# Fitting a helical minibinder to a DUF4325 protein

A phenylalanine offers its aromatic ring from a loop of the target, a bacterial DUF4325 domain-containing protein. Nearby lie glycine-rich loops and several acidic side chains. The binder, a 93-residue miniprotein, meets this surface with its second and third helices.

Target sequence: MDSIMIKVATDFSPFPGSRYMSEGKHSGEEFRNNLLAPAFKKALEENKKVIVNLDGTAGYGTSFLEEIFGGLIRENNFDYTEVINRLEIISNEEDYLREDALEFIQDANEARNTDEATI

Starting binder: GLSDEERAALLKAEFIRLMRELARLARESPPGYSVKNERNLPAQQELYDEWVAASARGEATVEELKDLVDRQRIAVDAAREGLERARAEERAQ

Co-folded model of the target and the binder:
Amino acid sequence: MDSIMIKVATDFSPFPGSRYMSEGKHSGEEFRNNLLAPAFKKALEENKKVIVNLDGTAGYGTSFLEEIFGGLIRENNFDYTEVINRLEIISNEEDYLREDALEFIQDANEARNTDEATI
Amino acid sequence: GLSDEERAALLKAEFIRLMRELARLARESPPGYSVKNERNLPAQQELYDEWVAASARGEATVEELKDLVDRQRIAVDAAREGLERARAEERAQ
């Protein structure tokens, strides 16, 4: 399976910022809207993986990471199974971020399922 | 409220404090984590020096200084989190 590679440090910013564009430069919202969500849309259309490389930045705030990964479910309404099956995360400098990212996606999916429940 | 000059002075002081903290974190971190923090020190200093130069030409704003200080604070917080996770891992073993 071919892949679409995004390296945050070179394709976006070596200095990621806050959650929302309204808070400042290089926000999670900006990255997700301009790079990550379009890459997932293309990956779904072309049956590709999306590789997100987190190495090389000054570091990440929790809100930035939740916005870019959880936001794929919450804001862009991507299918959870498709996101999990296609997303690969490289984070050698901060290896715990891979697990954190998967938790954000899972939590966003659980929240969406709760809101969509019919009883 | 504070004038632009007063806000800039406070933000410059905060930048200096954050640089000192990042330097301390670099010294206290395990080798893998310290490499990232050592890379970040000159990178953050360069952003600040560029702002100072632009400000001397009347080409920079306090809002731009606030934005770079905010992103530096994120980086310092991330470095601190990384050290805390490394210490927690050592305790679990």

Every structure and binding effect here, however plausible, is a prediction rather than a measurement. Each step alters the best design so far and is compared with it. Substitutions are always in the binder, and the residues they contact are the target's.

## 1. Glu64 to Asp

Glu64, on helix 3, has no steady contact with the target. With Asp in its place, the design is more likely to bind, by the model, and the substitution is kept. Asp64 grazes the target's Lys25, so the shorter side chain may place its negative charge more usefully. Elsewhere, binder Arg71 gains a hydrogen bond to the Phe15 backbone, while binder Lys36 loses one to the Ala58 backbone.

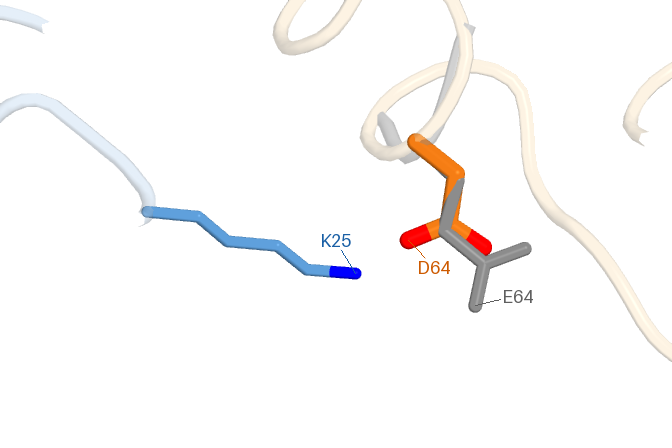
Glu64 to Asp near Lys25, with the old side chain gray, the new one orange and the target blue. In every panel, a dashed line is a polar contact in that particular model; some don't hold up in repeat predictions, and the text doesn't count them.

## 2. Ala43 to Tyr, Ala75 to Phe, Glu81 to Thr

Ala43 on helix 2 rests against Phe15. On helix 3, Ala75 lies against Ala58 and Glu81 brushes Tyr96. The variant is far inferior by the score and is dropped. It has no reliable placement on the target. Aromatic rings may crowd spaces that suit methyl groups, though no single substitution can be blamed.

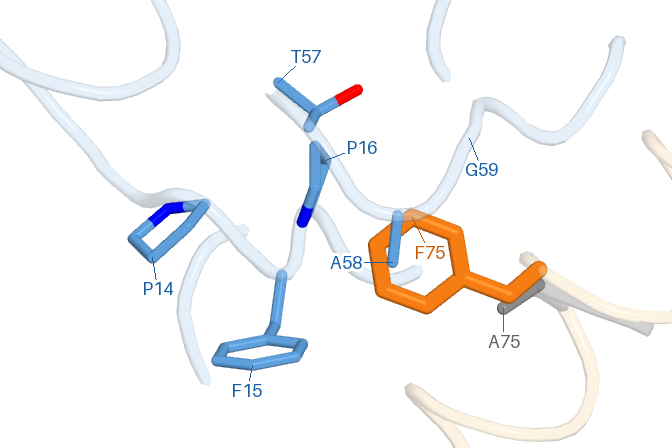
Ala75 to Phe, overlaid on the earlier pose near Phe15, Ala58 and Gly59.

## 3. Lys36 to His, Asn40 to Gln, Ala78 to Val

On helix 2, Lys36 touches Ala58 and forms a salt bridge with Glu94, while Asn40 hydrogen-bonds to the Ala58 backbone. Ala78, on helix 3, sits against Gly59. By the model, the variant is much less likely to bind, and it is discarded. Its position is uncertain, but lost charge, a longer amide or branching beside the target's loop could each disturb a close fit.

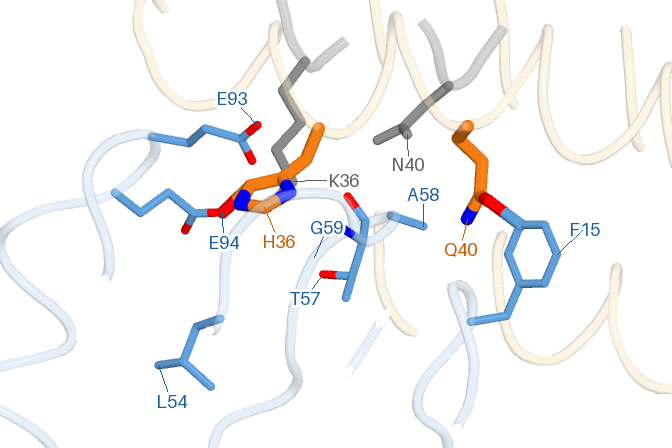
Lys36 to His and Asn40 to Gln near Ala58, Glu93 and Glu94.

## 4. Gln44 to Glu

Gln44, on helix 2, lies against Phe15. This substitution alone makes the design far inferior by the score, and it is not kept. No convincing complex emerges. Since the two side chains are nearly the same shape, charge is the likely cause: a carboxylate is costly to shield from water beside an aromatic ring.

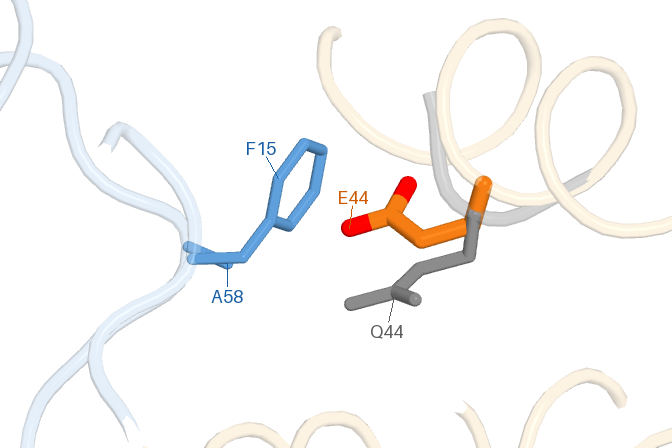
Gln44 to Glu, overlaid on the earlier pose beside Phe15 and Ala58.

## 5. Gln44 to Lys, Ala78 to Ser

Gln44 contacts Phe15, and Ala78 contacts Gly59. The pair leaves the design much less likely to bind, by the model, and is set aside. The binder finds no dependable orientation. Position 44 may tolerate neither sign of charge, although the serine's effect is not separated here.

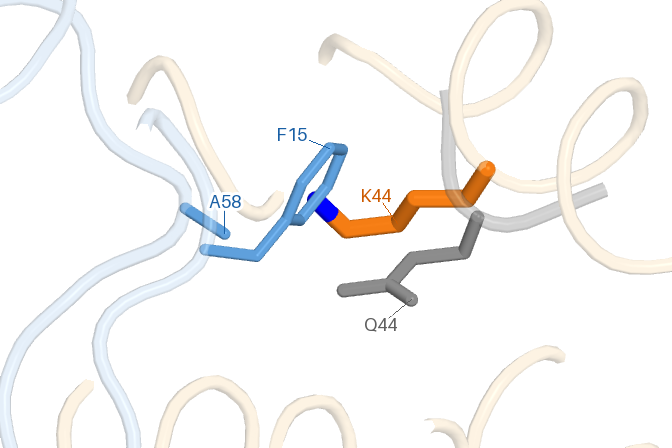
Gln44 to Lys, overlaid on the earlier pose beside Phe15 and Ala58.

## 6. Lys36 to Arg, Leu47 to Ala

Lys36 pairs with Glu94, and Leu47 on helix 2 helps cover Phe15. By the score, the result is far inferior, so neither substitution stays. The docking is too uncertain to read. Alanine probably removes useful hydrophobic cover, and arginine, though still positive, may fit differently from lysine.

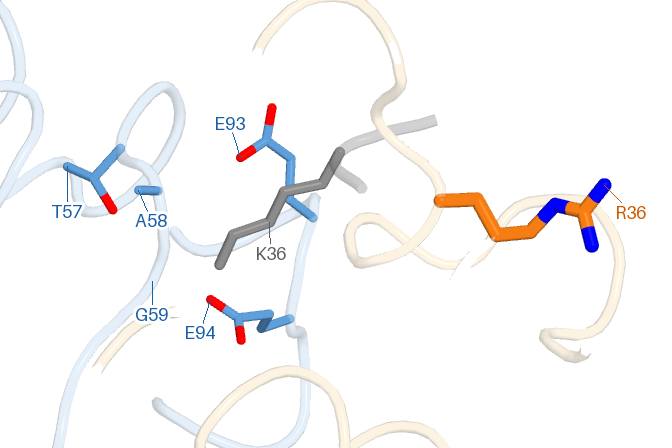
Lys36 to Arg, overlaid on the earlier pose near Ala58, Glu93 and Glu94.

## 7. Asp70 to Met, Ala78 to Ser

Asp70, on helix 3, makes no lasting contact, while Ala78 rests on Gly59. This variant is more likely to bind, by the model, and becomes the best design so far.

Ser78 keeps the Gly59 contact and adds hydrogen bonds to the Tyr60 backbone and Glu94. Met70 lightly touches Ser18, Glu23 and Gly24, and binder Arg71 loses its hydrogen bond to Phe15. A small hydroxyl suits exposed backbone, and removing an acid near Glu23 may also help, so the credit cannot be divided. The result does point toward Lys44 as the trouble in step 5.

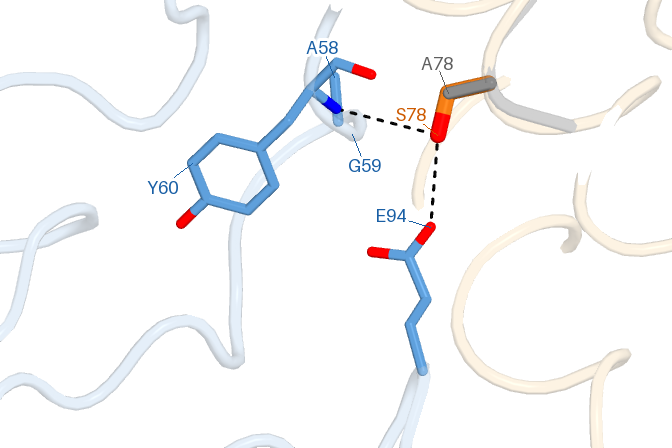
Ala78 to Ser beside Gly59, Tyr60 and Glu94.

## 8. Gly32 to Pro, Tyr33 to Met, Lys66 to Arg

Gly32 on helix 2 and Lys66 on helix 3 have no steady partners, whereas Tyr33 leans on Tyr96. The combination is superior by the score, and all three are carried forward. Pro32 meets Glu93, Arg66 hydrogen-bonds to the Glu23 backbone, and Met33 only skims Glu93 and Tyr96. New contacts at both ends of the interface may outweigh the lost aromatic packing.

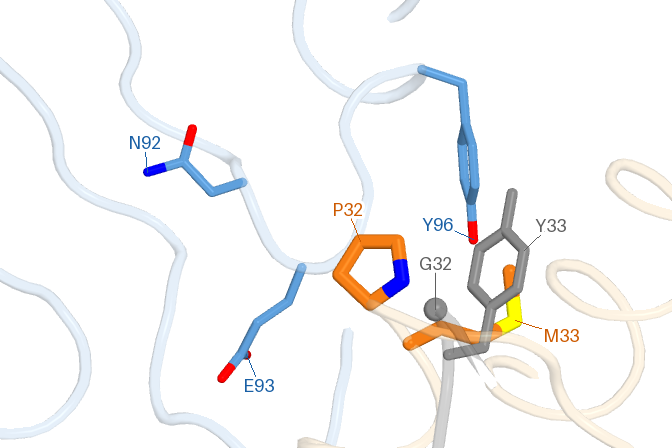
Tyr33 to Met and Gly32 to Pro near Asn92, Glu93 and Tyr96.

## 9. Ile16 to Asp

Ile16 lies on helix 1, away from the target. The variant is about as likely to bind, by the model, and is not adopted. Asp16 also lacks a partner, which probably explains the tie. Binder Arg71 regains its hydrogen bond to Phe15 without evident benefit.

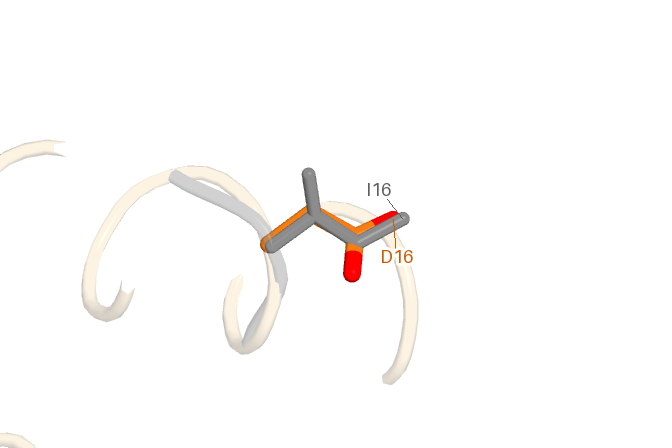
Ile16 to Asp, with no target residue close enough to draw.

## 10. Arg71 to Tyr, Gly82 to Tyr

On helix 3, Arg71 spans Phe15, Pro16, Gly17 and His26, while Gly82 just reaches Tyr96. The double substitution is far inferior by the score and is rejected.

Tyr71 touches Phe15 and Gly17 and hydrogen-bonds to His26, and Tyr82 packs against Tyr96. However, binder Arg66 and Asp67 lose their backbone hydrogen bonds to Glu23 and Lys25, and binder Lys36 moves from Glu94 toward Glu93 and Thr57. The rings seem to gain local contacts at the expense of the wider fit.

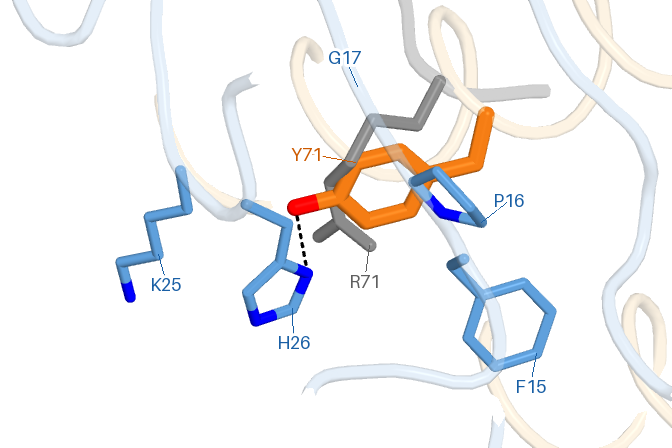
Arg71 to Tyr beside Phe15, Gly17 and His26.

## 11. Ala43 to Leu, Gly82 to Leu

Ala43 touches Phe15, and Gly82 is at the edge of Tyr96. With both leucines the design is less likely to bind, by the model, and they are dropped. Leu43 still meets Phe15, and Leu82 reaches Glu94 and Tyr96. Yet the binder loses its Pro32 contact with Glu93, its Ser78 bond to Tyr60 and its Arg85 salt bridge with Asp100. Added bulk may hold the surfaces apart.

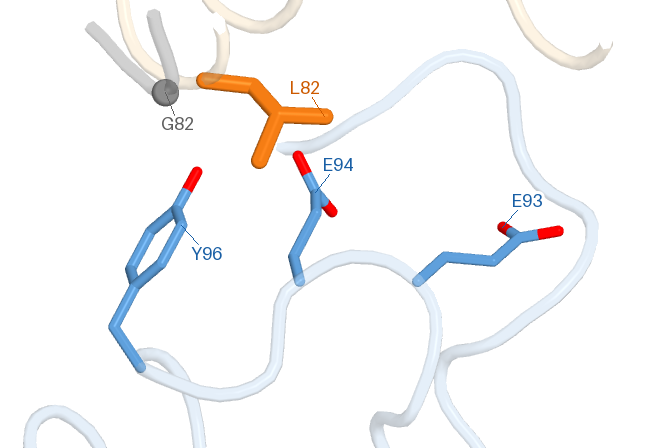
Gly82 to Leu near Glu93, Glu94 and Tyr96.

## 12. Arg24 to Glu, Gln44 to Phe

Arg24, on helix 1, has no steady contact, and Gln44 lies on Phe15. The score is essentially level, so the best design so far stands. Glu24 stays clear of the target, while Phe44 touches both Phe15 and Ala58. Position 44 apparently accepts a large neutral group, supporting charge as the earlier problem.

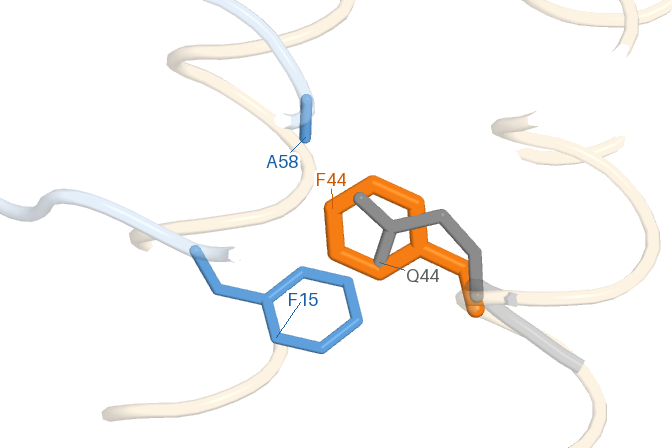
Gln44 to Phe beside Phe15 and Ala58.

## 13. Arg71 to Glu, Ser78 to Leu

Arg71 covers the Phe15 loop, and Ser78 bonds to Tyr60 and Glu94. By the model, this variant is far less likely to bind, and it is abandoned. No trustworthy arrangement appears. Either change could be responsible: glutamate shortens the reach and reverses the charge, while leucine replaces a hydroxyl with bulk.

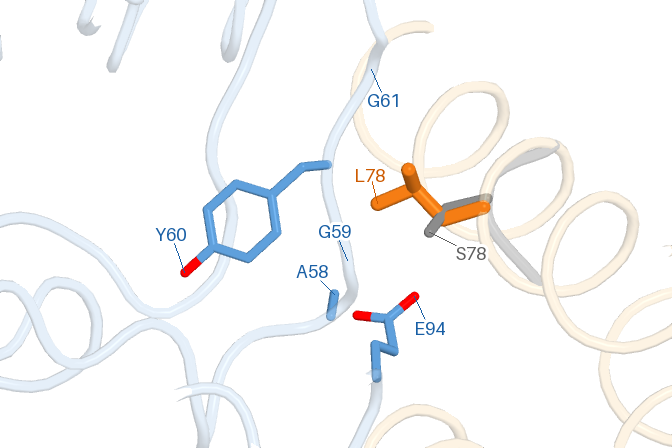
Ser78 to Leu, overlaid on the earlier pose near Gly59, Tyr60 and Glu94.

## 14. Arg85 to Gly

Arg85, on helix 3, lies against Tyr96 and forms a salt bridge with Asp100. Glycine proves far inferior by the score, so arginine stays. Both contacts vanish, the binder shifts, and its hydrogen bonds from Arg66 to Glu23 and from Ser78 to Glu94 are lost. Arg85 probably anchors the whole pose, though glycine may also loosen the helix.

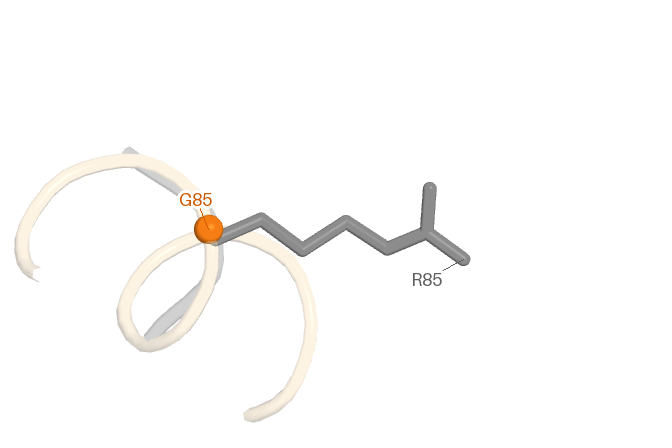
Arg85 to Gly, with the old binder overlaid on the new pose and no target residue close enough to draw.

## 15. Asp64 to Ser, Arg85 to Lys

Asp64 now forms a salt bridge with Lys25, and Arg85 engages Tyr96 and Asp100. The variant is less likely to bind, by the model, and is not retained. Lys85 preserves both interactions, whereas Ser64 loses contact. The missing salt bridge is the visible explanation, but lysine may also be an imperfect replacement for arginine.

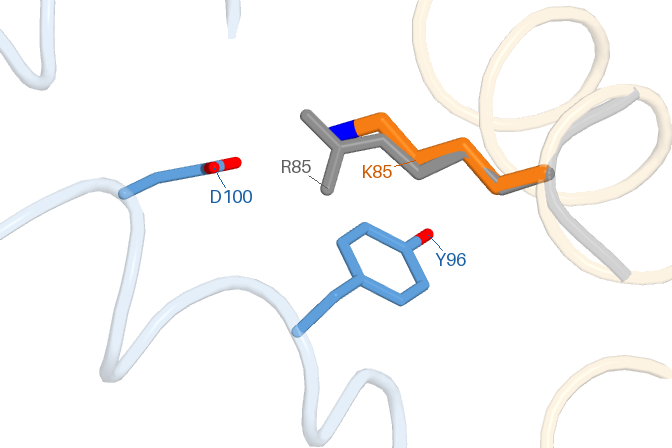
Arg85 to Lys beside Tyr96 and Asp100.

## 16. Arg39 to Met, Asp67 to Glu

Arg39, on helix 2, touches Gly56, hydrogen-bonds to the Thr57 backbone and pairs with Glu93. Asp67, on helix 3, bonds to the Lys25 backbone. The score marks this variant as far inferior, and it is discarded. Its placement is unresolved. Methionine cannot reproduce arginine's polar interactions, and glutamate may overreach the backbone partner.

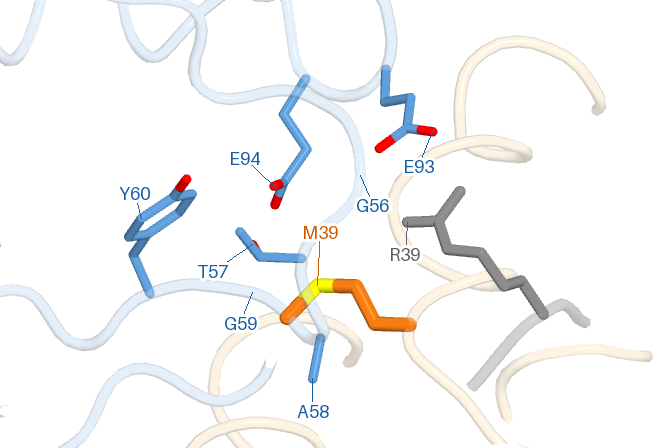
Arg39 to Met, overlaid on the earlier pose near Gly56, Thr57 and Glu93.

## What the target wants from a binder

The best design overall comes from step 8 and carries Pro32, Met33, Asp64, Arg66, Met70 and Ser78. By the model, it is far more likely to bind than the starting design, and its interface is predicted with confidence.

Final binder: GLSDEERAALLKAEFIRLMRELARLARESPPPMSVKNERNLPAQQELYDEWVAASARGEATVEDLRDLVMRQRIAVDSAREGLERARAEERAQ

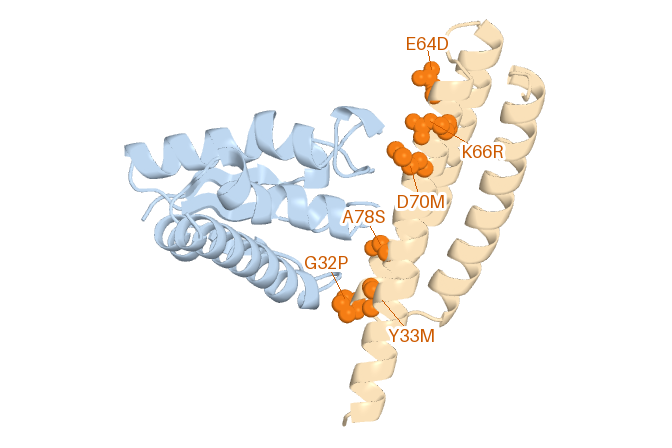
The final complex, with the target pale blue, the binder pale orange and the side chains that differ from the start as orange spheres.

The predictions favor surrounding the target's Phe15 with a small residue at binder position 43, an uncharged one at 44, leucine at 47 and arginine at 71. Against the loop from Gly56 to Tyr60, they favor compact side chains: Asn40 and Ser78 for backbone hydrogen bonds, and Ala75 for close packing.

Around this center, they favor complementary charges. Binder Lys36, Arg39 and Arg85 pair with the target's Glu94, Glu93 and Asp100, respectively, and binder Asp64 pairs with Lys25. Binder Arg66 and Asp67 hold the backbone of Glu23 and Lys25.

Single substitutions argue most clearly against an acid at 44 and against removing the side chain at 85. Combined substitutions also suggest avoiding lysine at 44, bulk at 43, 75, 78 and 82, and the loss of Arg39 or Arg71.